# Shaping a minibinder against a DUF4219 protein

The target is a DUF4219 domain-containing protein from Conoideocrella luteorostrata, possibly just one domain of it: MDHSKSPSSHPSLQGTSNWNQWILIIKKLAVAEGVWQYLDPEAPNRPEFNEPIELIPGLVNPDATSIVDLDADDFKRFDFLTTQYRTRLQGYYRQKKAIASIQRHIILTIGNYYDIMVLEEDVAG

The starting binder has 69 residues and four helices: MADEDIKRLSRRLKALQSPDKEAQIEALADLIYDGLRETKGGRKKWKGMSEEEQREAAYEIAKERFKRR

In silico complex, binder last:
């Protein structure tokens, strides 16, 4: 039965008796995924988690409205910056998935009701 | 996931660690309510309930969790 599955490596929240241990596990998961800095409530300067801004040709040449308006030097600069942007974007999506996974872990370990909250993102709607 | 959703999660983690029992219950209720809304399974289970009814149900679940020892 699908709803009989529970996280095998982390205890479910049972009440005040394991409250601190449950929270500590959530922190350890976030640290292991490298995303705790976005969640840490005690951080004096919590970084914002924002999608990288897509580049436009006007960034390297204010007169350009498309890449075909760039000369060879400006195109090389734009291409280099675009490669860096794509790398940052991949990192952003990896971290976004990690944070979502931590949220799913929290929901699945809160109590009996999470048996019915199996994520449906993989099921066609 | 927008940064505002992550900020909300951070605030809930702070409230869960609070010595204030009511703040802990409210934070847990918010987490349960979000679980209802973020999954198709949760939305199907609670279909037909208003937002107020869903929040009240989540709060009662959270409160019951604190009664169990």
């Amino acid at each position: 039965m699908d709803h009989s599955k529970s996280p095998s490596s982390h205890p479910s929240l049972q009440g005040t008796s394991n409250w601190n241990q449950w929270i500590l596990i959530i922190k350890k998961l976030a640290v292991a995924e490298g995303v705790w800095q976005y969640l840490d409530p005690e951080a004096p300067n919590r970084p914002e988690f924002n999608e990288p801004i897509e580049l436009i040709p006007g960034l390297v040449n204010p007169d350009a409205t498309s890449i075909v308006d760039l000369d060879a030097d400006d195109f090389k600069r734009f291409d280099f910056l675009t490669t860096q942007y794509r790398t940052r974007l991949q990192g952003y999506y990896r971290q976004k998935k990690a944070i979502a996974s931590i949220q799913r872990h929290i929901i699945l370990t809160i109590g009996n009701y999470y048996d019915i909250m199996v994520l449906e993102e993989d099921v066609a709607g | 996931m927008a940064d505002e959703d992550i900020k909300r999660l951070s605030r809930r983690l702070k409230a869960l660690q609070s010595p204030d029992k009511e703040a802990q219950i409210e934070a847990l209720a918010d987490l349960i309510y979000d679980g209802l809304r973020e999954t198709k399974g949760g939305r199907k289970k609670w279909k037909g309930m208003s937002e107020e009814e869903q929040r009240e149900a989540a709060y009662e679940i959270a409160k019951e969790r604190f009664k169990r020892r």

The site is largely hydrophobic. Binder helix 1 runs along target W36, Y38 and L39, near a loop carrying P41 and R46, while helix 2 covers target W19, I106 and I110. Helices 3 and 4 reach toward target Y113 and I116.

All structures here are computed, as is every verdict on whether binding rises, falls or holds steady; nothing is measured. Each mutant is made from the current lead, at first the starting binder, and compared with it. Mutations are always in the binder.

## The hydrophobic center and its rim

What do L16->W, L28->R, L31->F and R69->N do together? The mutant is predicted to bind worse. In the lead, binder L16 rests against target W19 and W22, and binder L28 and L31 meet target I110. The mutant cannot be placed reliably, so its contacts are unknown, but a charged arginine among these greasy residues is a plausible cost.

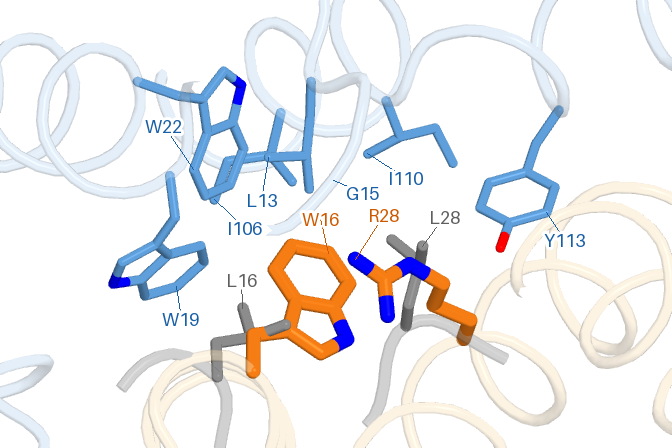
L16->W and L28->R near target W19, W22 and I110, with old side chains gray, new ones orange and target residues blue. Here and below, any dashes link polar atoms that lie close in one sampled model; the discussion ignores those that don't recur across predictions.

How about L36->I with R68->D? Predicted binding is about the same, and the lead stays. Position 36 makes no lasting contact with either side chain, and binder R68 only grazes target Q14, so there is probably little to lose.

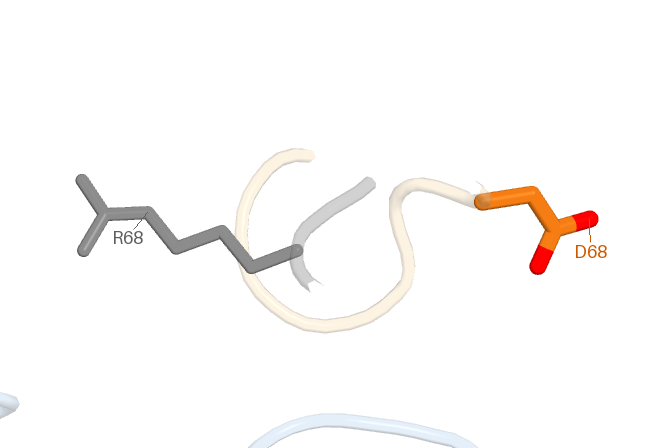
R68->D, with the old binder laid onto the new pose and no target residue close enough to draw.

## Helix 1 and the helices beside it

What follows from S10->D and K45->F? This is a far poorer predicted binder. Binder S10 had hydrogen-bonded to the backbone of target L39, and K45 had leaned on target I116. No dependable pose emerges. Aspartate normally cannot donate a hydrogen bond as serine does, which may contribute.

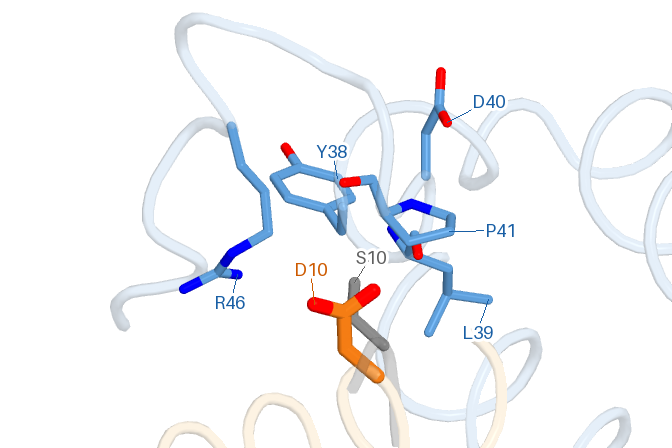
S10->D laid onto the earlier pose, beside target Y38, L39 and R46.

How does the combination S10->V, L16->Y, W46->Y and F66->Y fare? It is predicted to bind worse. Valine touches target L39 and P41 but has no hydroxyl for serine's hydrogen bond. In a shifted pose, binder Y16 stays on target W19 but trades W22 and a backbone hydrogen bond for target L13 and I110. Binder Y66 also lets go of target W19, so several losses may add up.

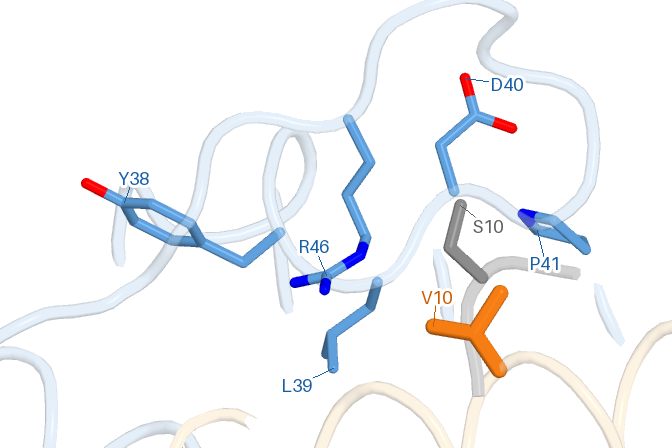
S10->V beside target L39 and P41.

And K7->E, L13->W, K45->M and R65->N? The result is a poorer predicted binder. Binder E7 turns a like-charge encounter with target R46 into a salt bridge, and W13 spreads from target W36 to I23, I26, L39 and I106. However, the pose moves, binder D3 loses its own bridge to R46, M45 leaves target I116, and N65 lacks arginine's hydrogen bond to the target I110 backbone. Attractive new contacts need not repay lost ones.

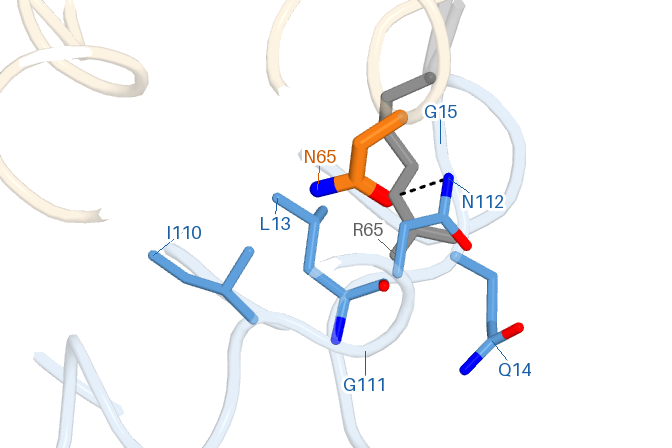
R65->N near target L13, Q14, I110 and N112.

What happens with L28->R, L31->E, K45->R and I61->T? The mutant is predicted to bind far worse, and its position on the target is uncertain. Both binder leucines had met target I110, and I61 had touched target Y113. Replacing all three with charged or polar residues probably strips away hydrophobic surface that the site needs.

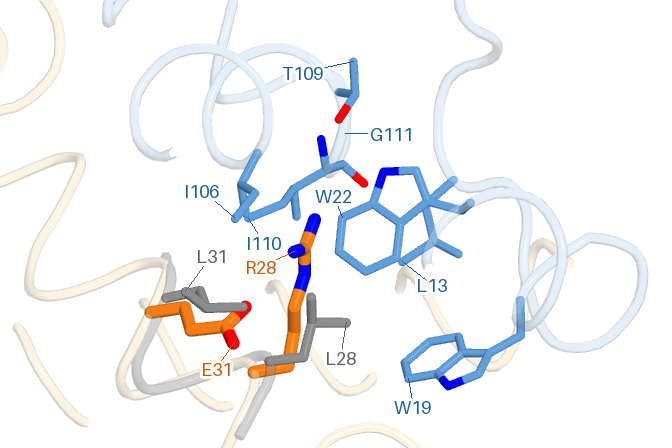
L28->R and L31->E laid onto the earlier pose, near target W19, I106 and I110.

What comes of S10->R, L31->F, G41->E and E60->K? This mutant is predicted to bind better and becomes the current lead, carrying all four mutations forward. The pose shifts, and binder R10 hydrogen-bonds to the backbone of target Y38 while its long stem lies along target L39, P41 and R46, despite R46's like charge. Binder F31 covers target Q103, I106 and I107, where leucine met I106 and I110. Binder E41 only brushes target M117 and K60 makes no lasting contact, so positions 10 and 31 are the likelier contributors, though neither is tested alone.

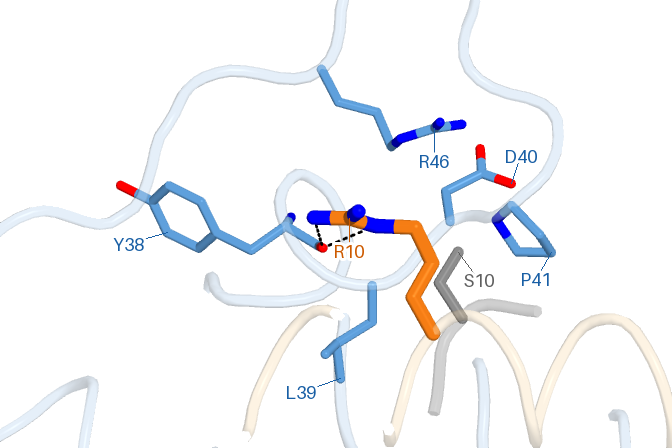
S10->R beside target Y38, L39, P41 and R46.

## Around the target's P41 loop and W19

How do R10->A, K14->D, F31->L and D34->P affect the current lead? They make it a much poorer predicted binder, with no trustworthy pose. Alanine cannot reproduce arginine's reach to target Y38, and the contacts of binder K14 with target P41 and of F31 with target I106 are disturbed too. Proline may also distort helix 2, leaving several possible causes.

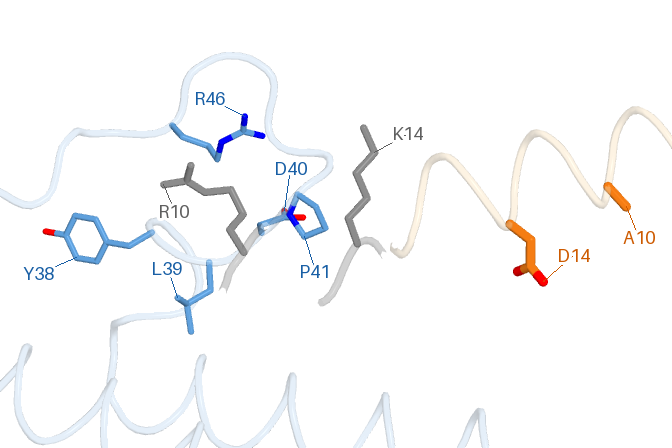
R10->A and K14->D laid onto the earlier pose, near target Y38, P41 and R46.

What about D3->E, L9->Y, K14->Y and L36->Y? The mutant is predicted to bind far worse. Binder E3 gains a salt bridge to target R46, Y14 keeps target P41, and Y36 stays out of contact. Binder Y9, though, leaves target L39 for I106 and I107. The pose moves, and binder R10 and L16 lose their hydrogen bonds to target Y38 and W19. The bulkier tyrosine at 9 may be pushing helix 1 out of place.

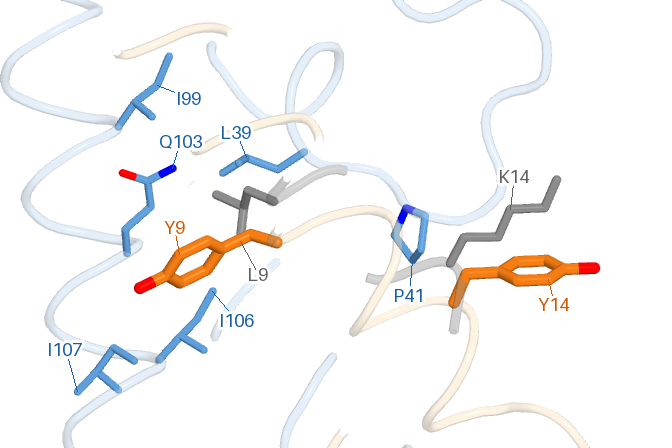
L9->Y and K14->Y near target L39, P41, Q103 and I106.

What is the effect of R10->L with F31->L? Together they give a far poorer predicted binder. Binder L10 still touches target L39, P41 and R46 but cannot hydrogen-bond through its side chain, while L31 only skims target I107 and I110. As the pose shifts, binder L9 and L13 come off target L39. This supports the value of the R10 and F31 pair without separating them.

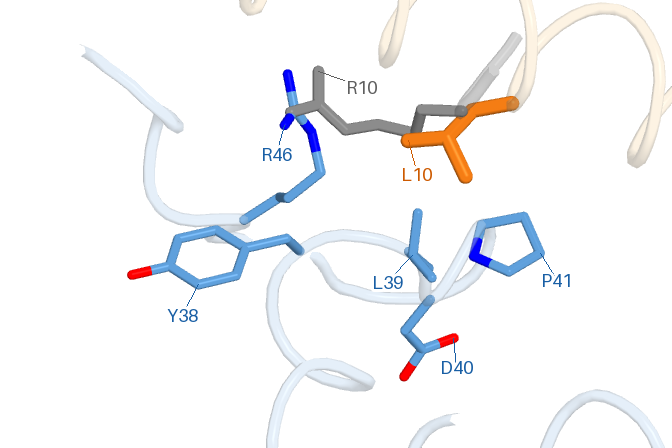
R10->L beside target Y38, L39, P41 and R46.

How does the binder take L28->Y and K45->Y? It is predicted to bind much worse. Binder L28 had nestled among target L13, W19, W22 and I110. Tyrosine adds a hydrogen bond to the target L13 backbone but loses both tryptophans. Since position 45 has little contact before or after, a poor fit at 28 is the likelier explanation.

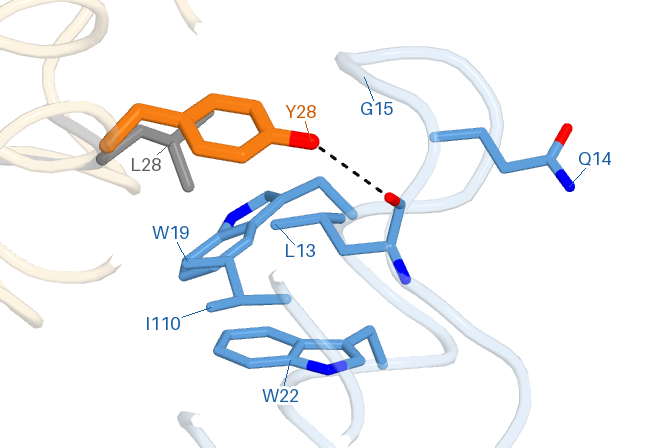
L28->Y near target L13, W19, W22 and I110.

Where do R10->Q and I61->E leave things? They yield a poorer predicted binder. Binder Q10 avoids the like charge near target R46, but its hydrogen bond moves from the backbone of target Y38 to D40, and it loses P41. Binder E61 brings a charge against hydrophobic target I116 and also touches Y114. Either mutation could be responsible.

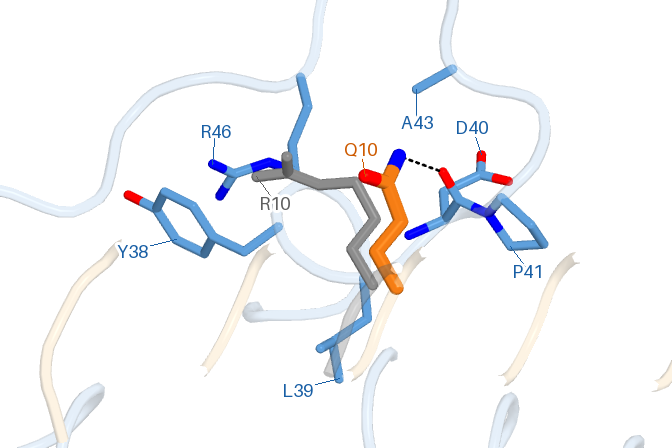
R10->Q beside target Y38, L39, D40 and R46.

## The flanks near target W36 and Y113

What do Q17->F and G35->H bring? The mutant is a better predicted binder and takes over as the current lead, with both mutations retained. Binder F17 gives up glutamine's hydrogen bond to target K27 but lies against target I23, K27, W36 and P41. Binder H35 reaches target I107 and Y113, where glycine hardly made contact. Binder I32 and E41 also gain target Y113 and Y114, respectively. Both rings plausibly bury surface left open before, and glycine's replacement may steady helix 2.

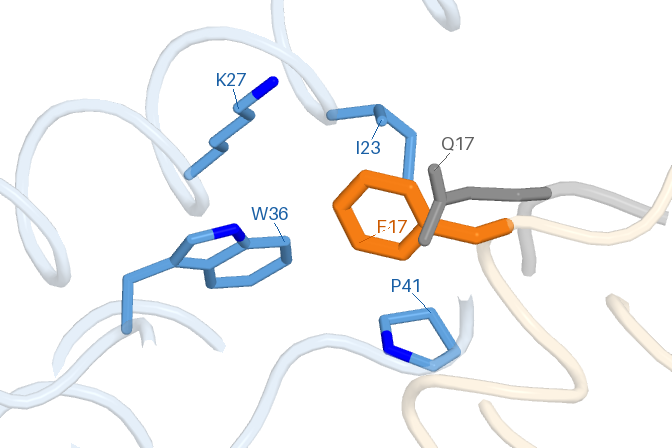
Q17->F among target I23, K27, W36 and P41.

How do K14->D and F31->W compare? This pair is predicted to bind worse. Binder D14 trades contact with target P41 for a salt bridge to R46. Binder W31 keeps target I106 but exchanges Q103 for I110, and binder I32, L36 and E41 lose their hold on target Y113 and Y114. The larger ring may prop helix 2 away from those tyrosines.

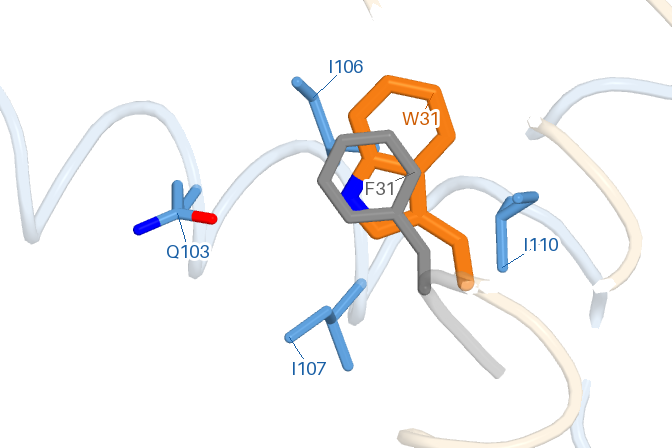
F31->W near target Q103, I106, I107 and I110.

What happens with K7->E and L36->A? The mutant is a poorer predicted binder. Position 7 has no lasting contact either way, but in this lead binder L36 rests against target Y113 and Y114, which alanine fails to reach. That loss is the likely cause. Position 36 sat outside the interface when isoleucine was tolerated, so its role appears to depend on the surrounding design.

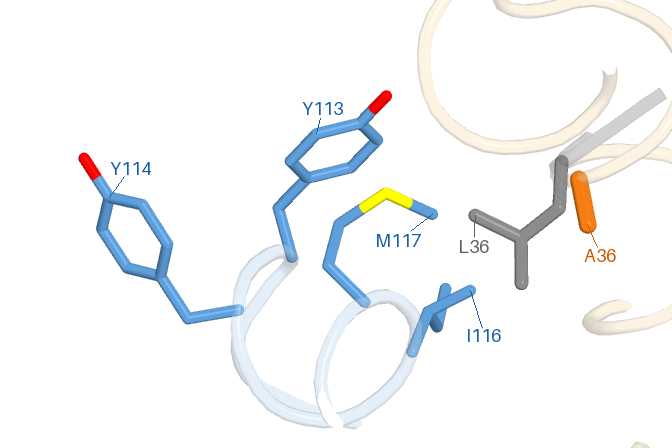
L36->A near target Y113 and Y114.

And K21->L, H35->Y, E41->L and F66->V? Together they are predicted to bind worse. Binder Y35 keeps target I107 but turns from Y113 to R104, and L41 loses target Y114. Binder V66 gains a backbone hydrogen bond with target T16 but gives up W19, while position 21 is marginal throughout. The shared theme, and a possible cause, is lost contact with the target's aromatic rings.

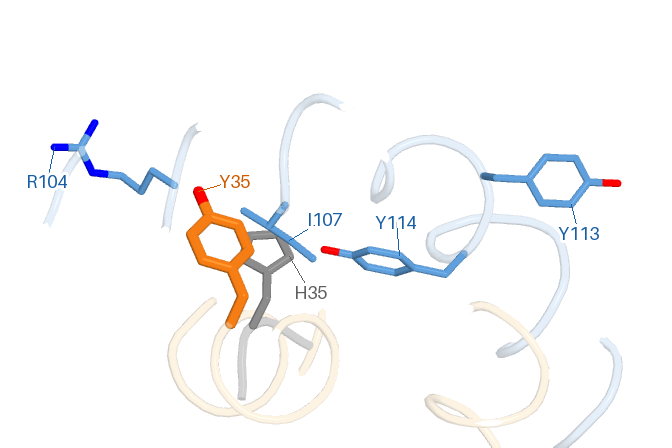
H35->Y near target R104, I107 and Y113.

## Where helices 1 and 2 meet the target

What do F17->P and Q24->P do? They produce a far poorer predicted binder. The pose changes: position 17 abandons target I23, K27, W36 and P41 for target L13, G15 and Y113, and position 24 leaves target W19. Proline has no backbone NH to sustain a helix, so distortion probably compounds the loss of the phenyl ring.

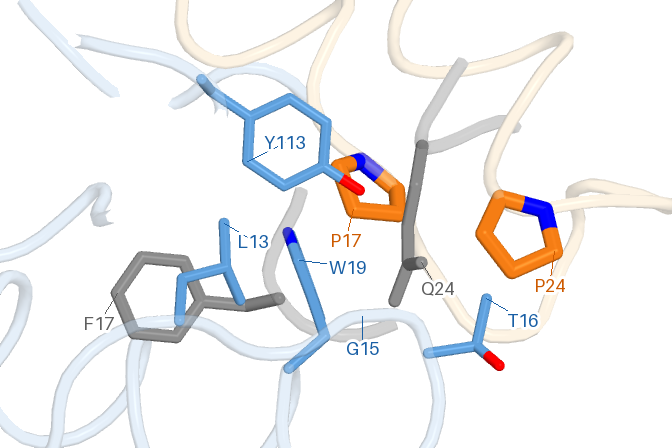
F17->P and Q24->P near target L13, W19 and Y113, with the old binder laid onto the new pose.

What if Q24->P is paired with W46->F instead? This mutant is predicted to bind far worse. Binder P24 still touches target W19, and position 46 loses only a faint touch of target M117, so the contacts do not explain so large a drop. Strain in helix 2 or altered packing within the binder is possible.

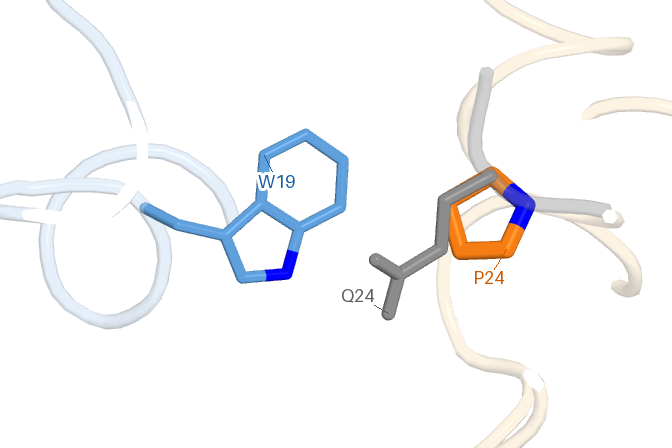
Q24->P beside target W19.

How do L13->M and E64->Q fare? The mutant is predicted to bind worse. Binder M13 keeps target L39 and adds W36, Q64 just brushes target E120, and binder R65 loses contact with target L13. These small changes offer no clear explanation, although flexible methionine may cost more to hold in place than leucine.

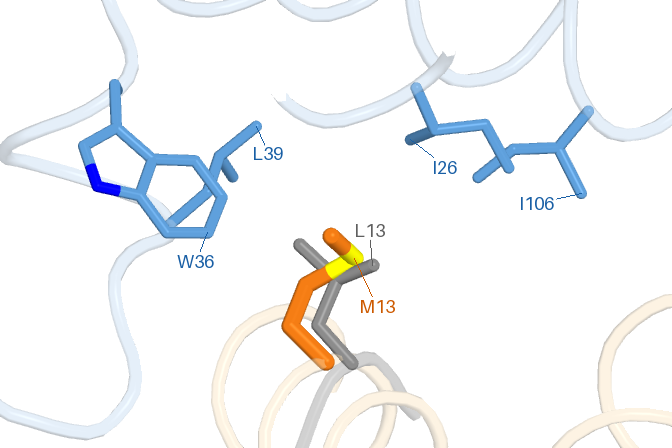
L13->M near target I26, W36, L39 and I106.

## What this target wants

The best design carries S10->R, Q17->F, L31->F, G35->H, G41->E and E60->K. It is a far better predicted binder than the start, with a confidently modelled interface: MADEDIKRLRRRLKALFSPDKEAQIEALADFIYDHLRETKEGRKKWKGMSEEEQREAAYKIAKERFKRR

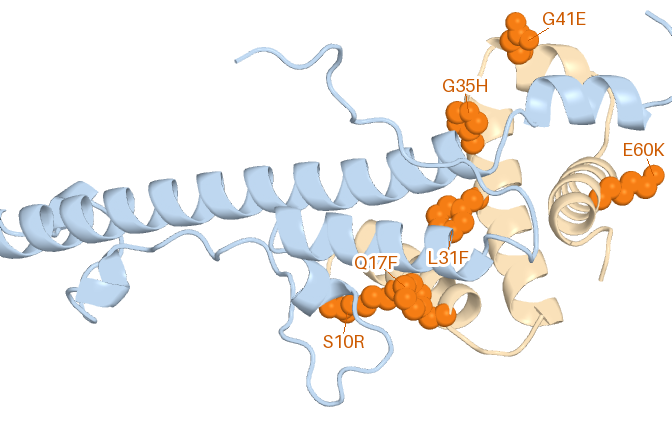
The final complex, with the target pale blue, the binder pale orange and side chains that differ from the start as orange spheres.

The predictions favor a hydrophobic center of well-matched side chains. Binder L16 and L28 cover target W19 and W22, with F66 also on W19, while binder L9 and L13 cover target L39. Phenylalanine suits position 17, against target I23 and W36, and position 31, against target Q103 and I106. On the other flank, binder I32, H35, L36 and E41 meet target Y113 and Y114, with I61 on target I116 and M117.

At the edges, the predictions favor arginines at 10 and 65, long enough to lie along the surface and donate hydrogen bonds to the target backbone at Y38 and I110.

They disfavor charge at 28 and 31, bulkier rings at 9, 16, 28 and 31, a trimmed side chain at 36, and proline within the helices. New salt bridges to target R46 do not rescue the mutants that gain them. Because every mutant combines mutations, these preferences for single positions remain inferences.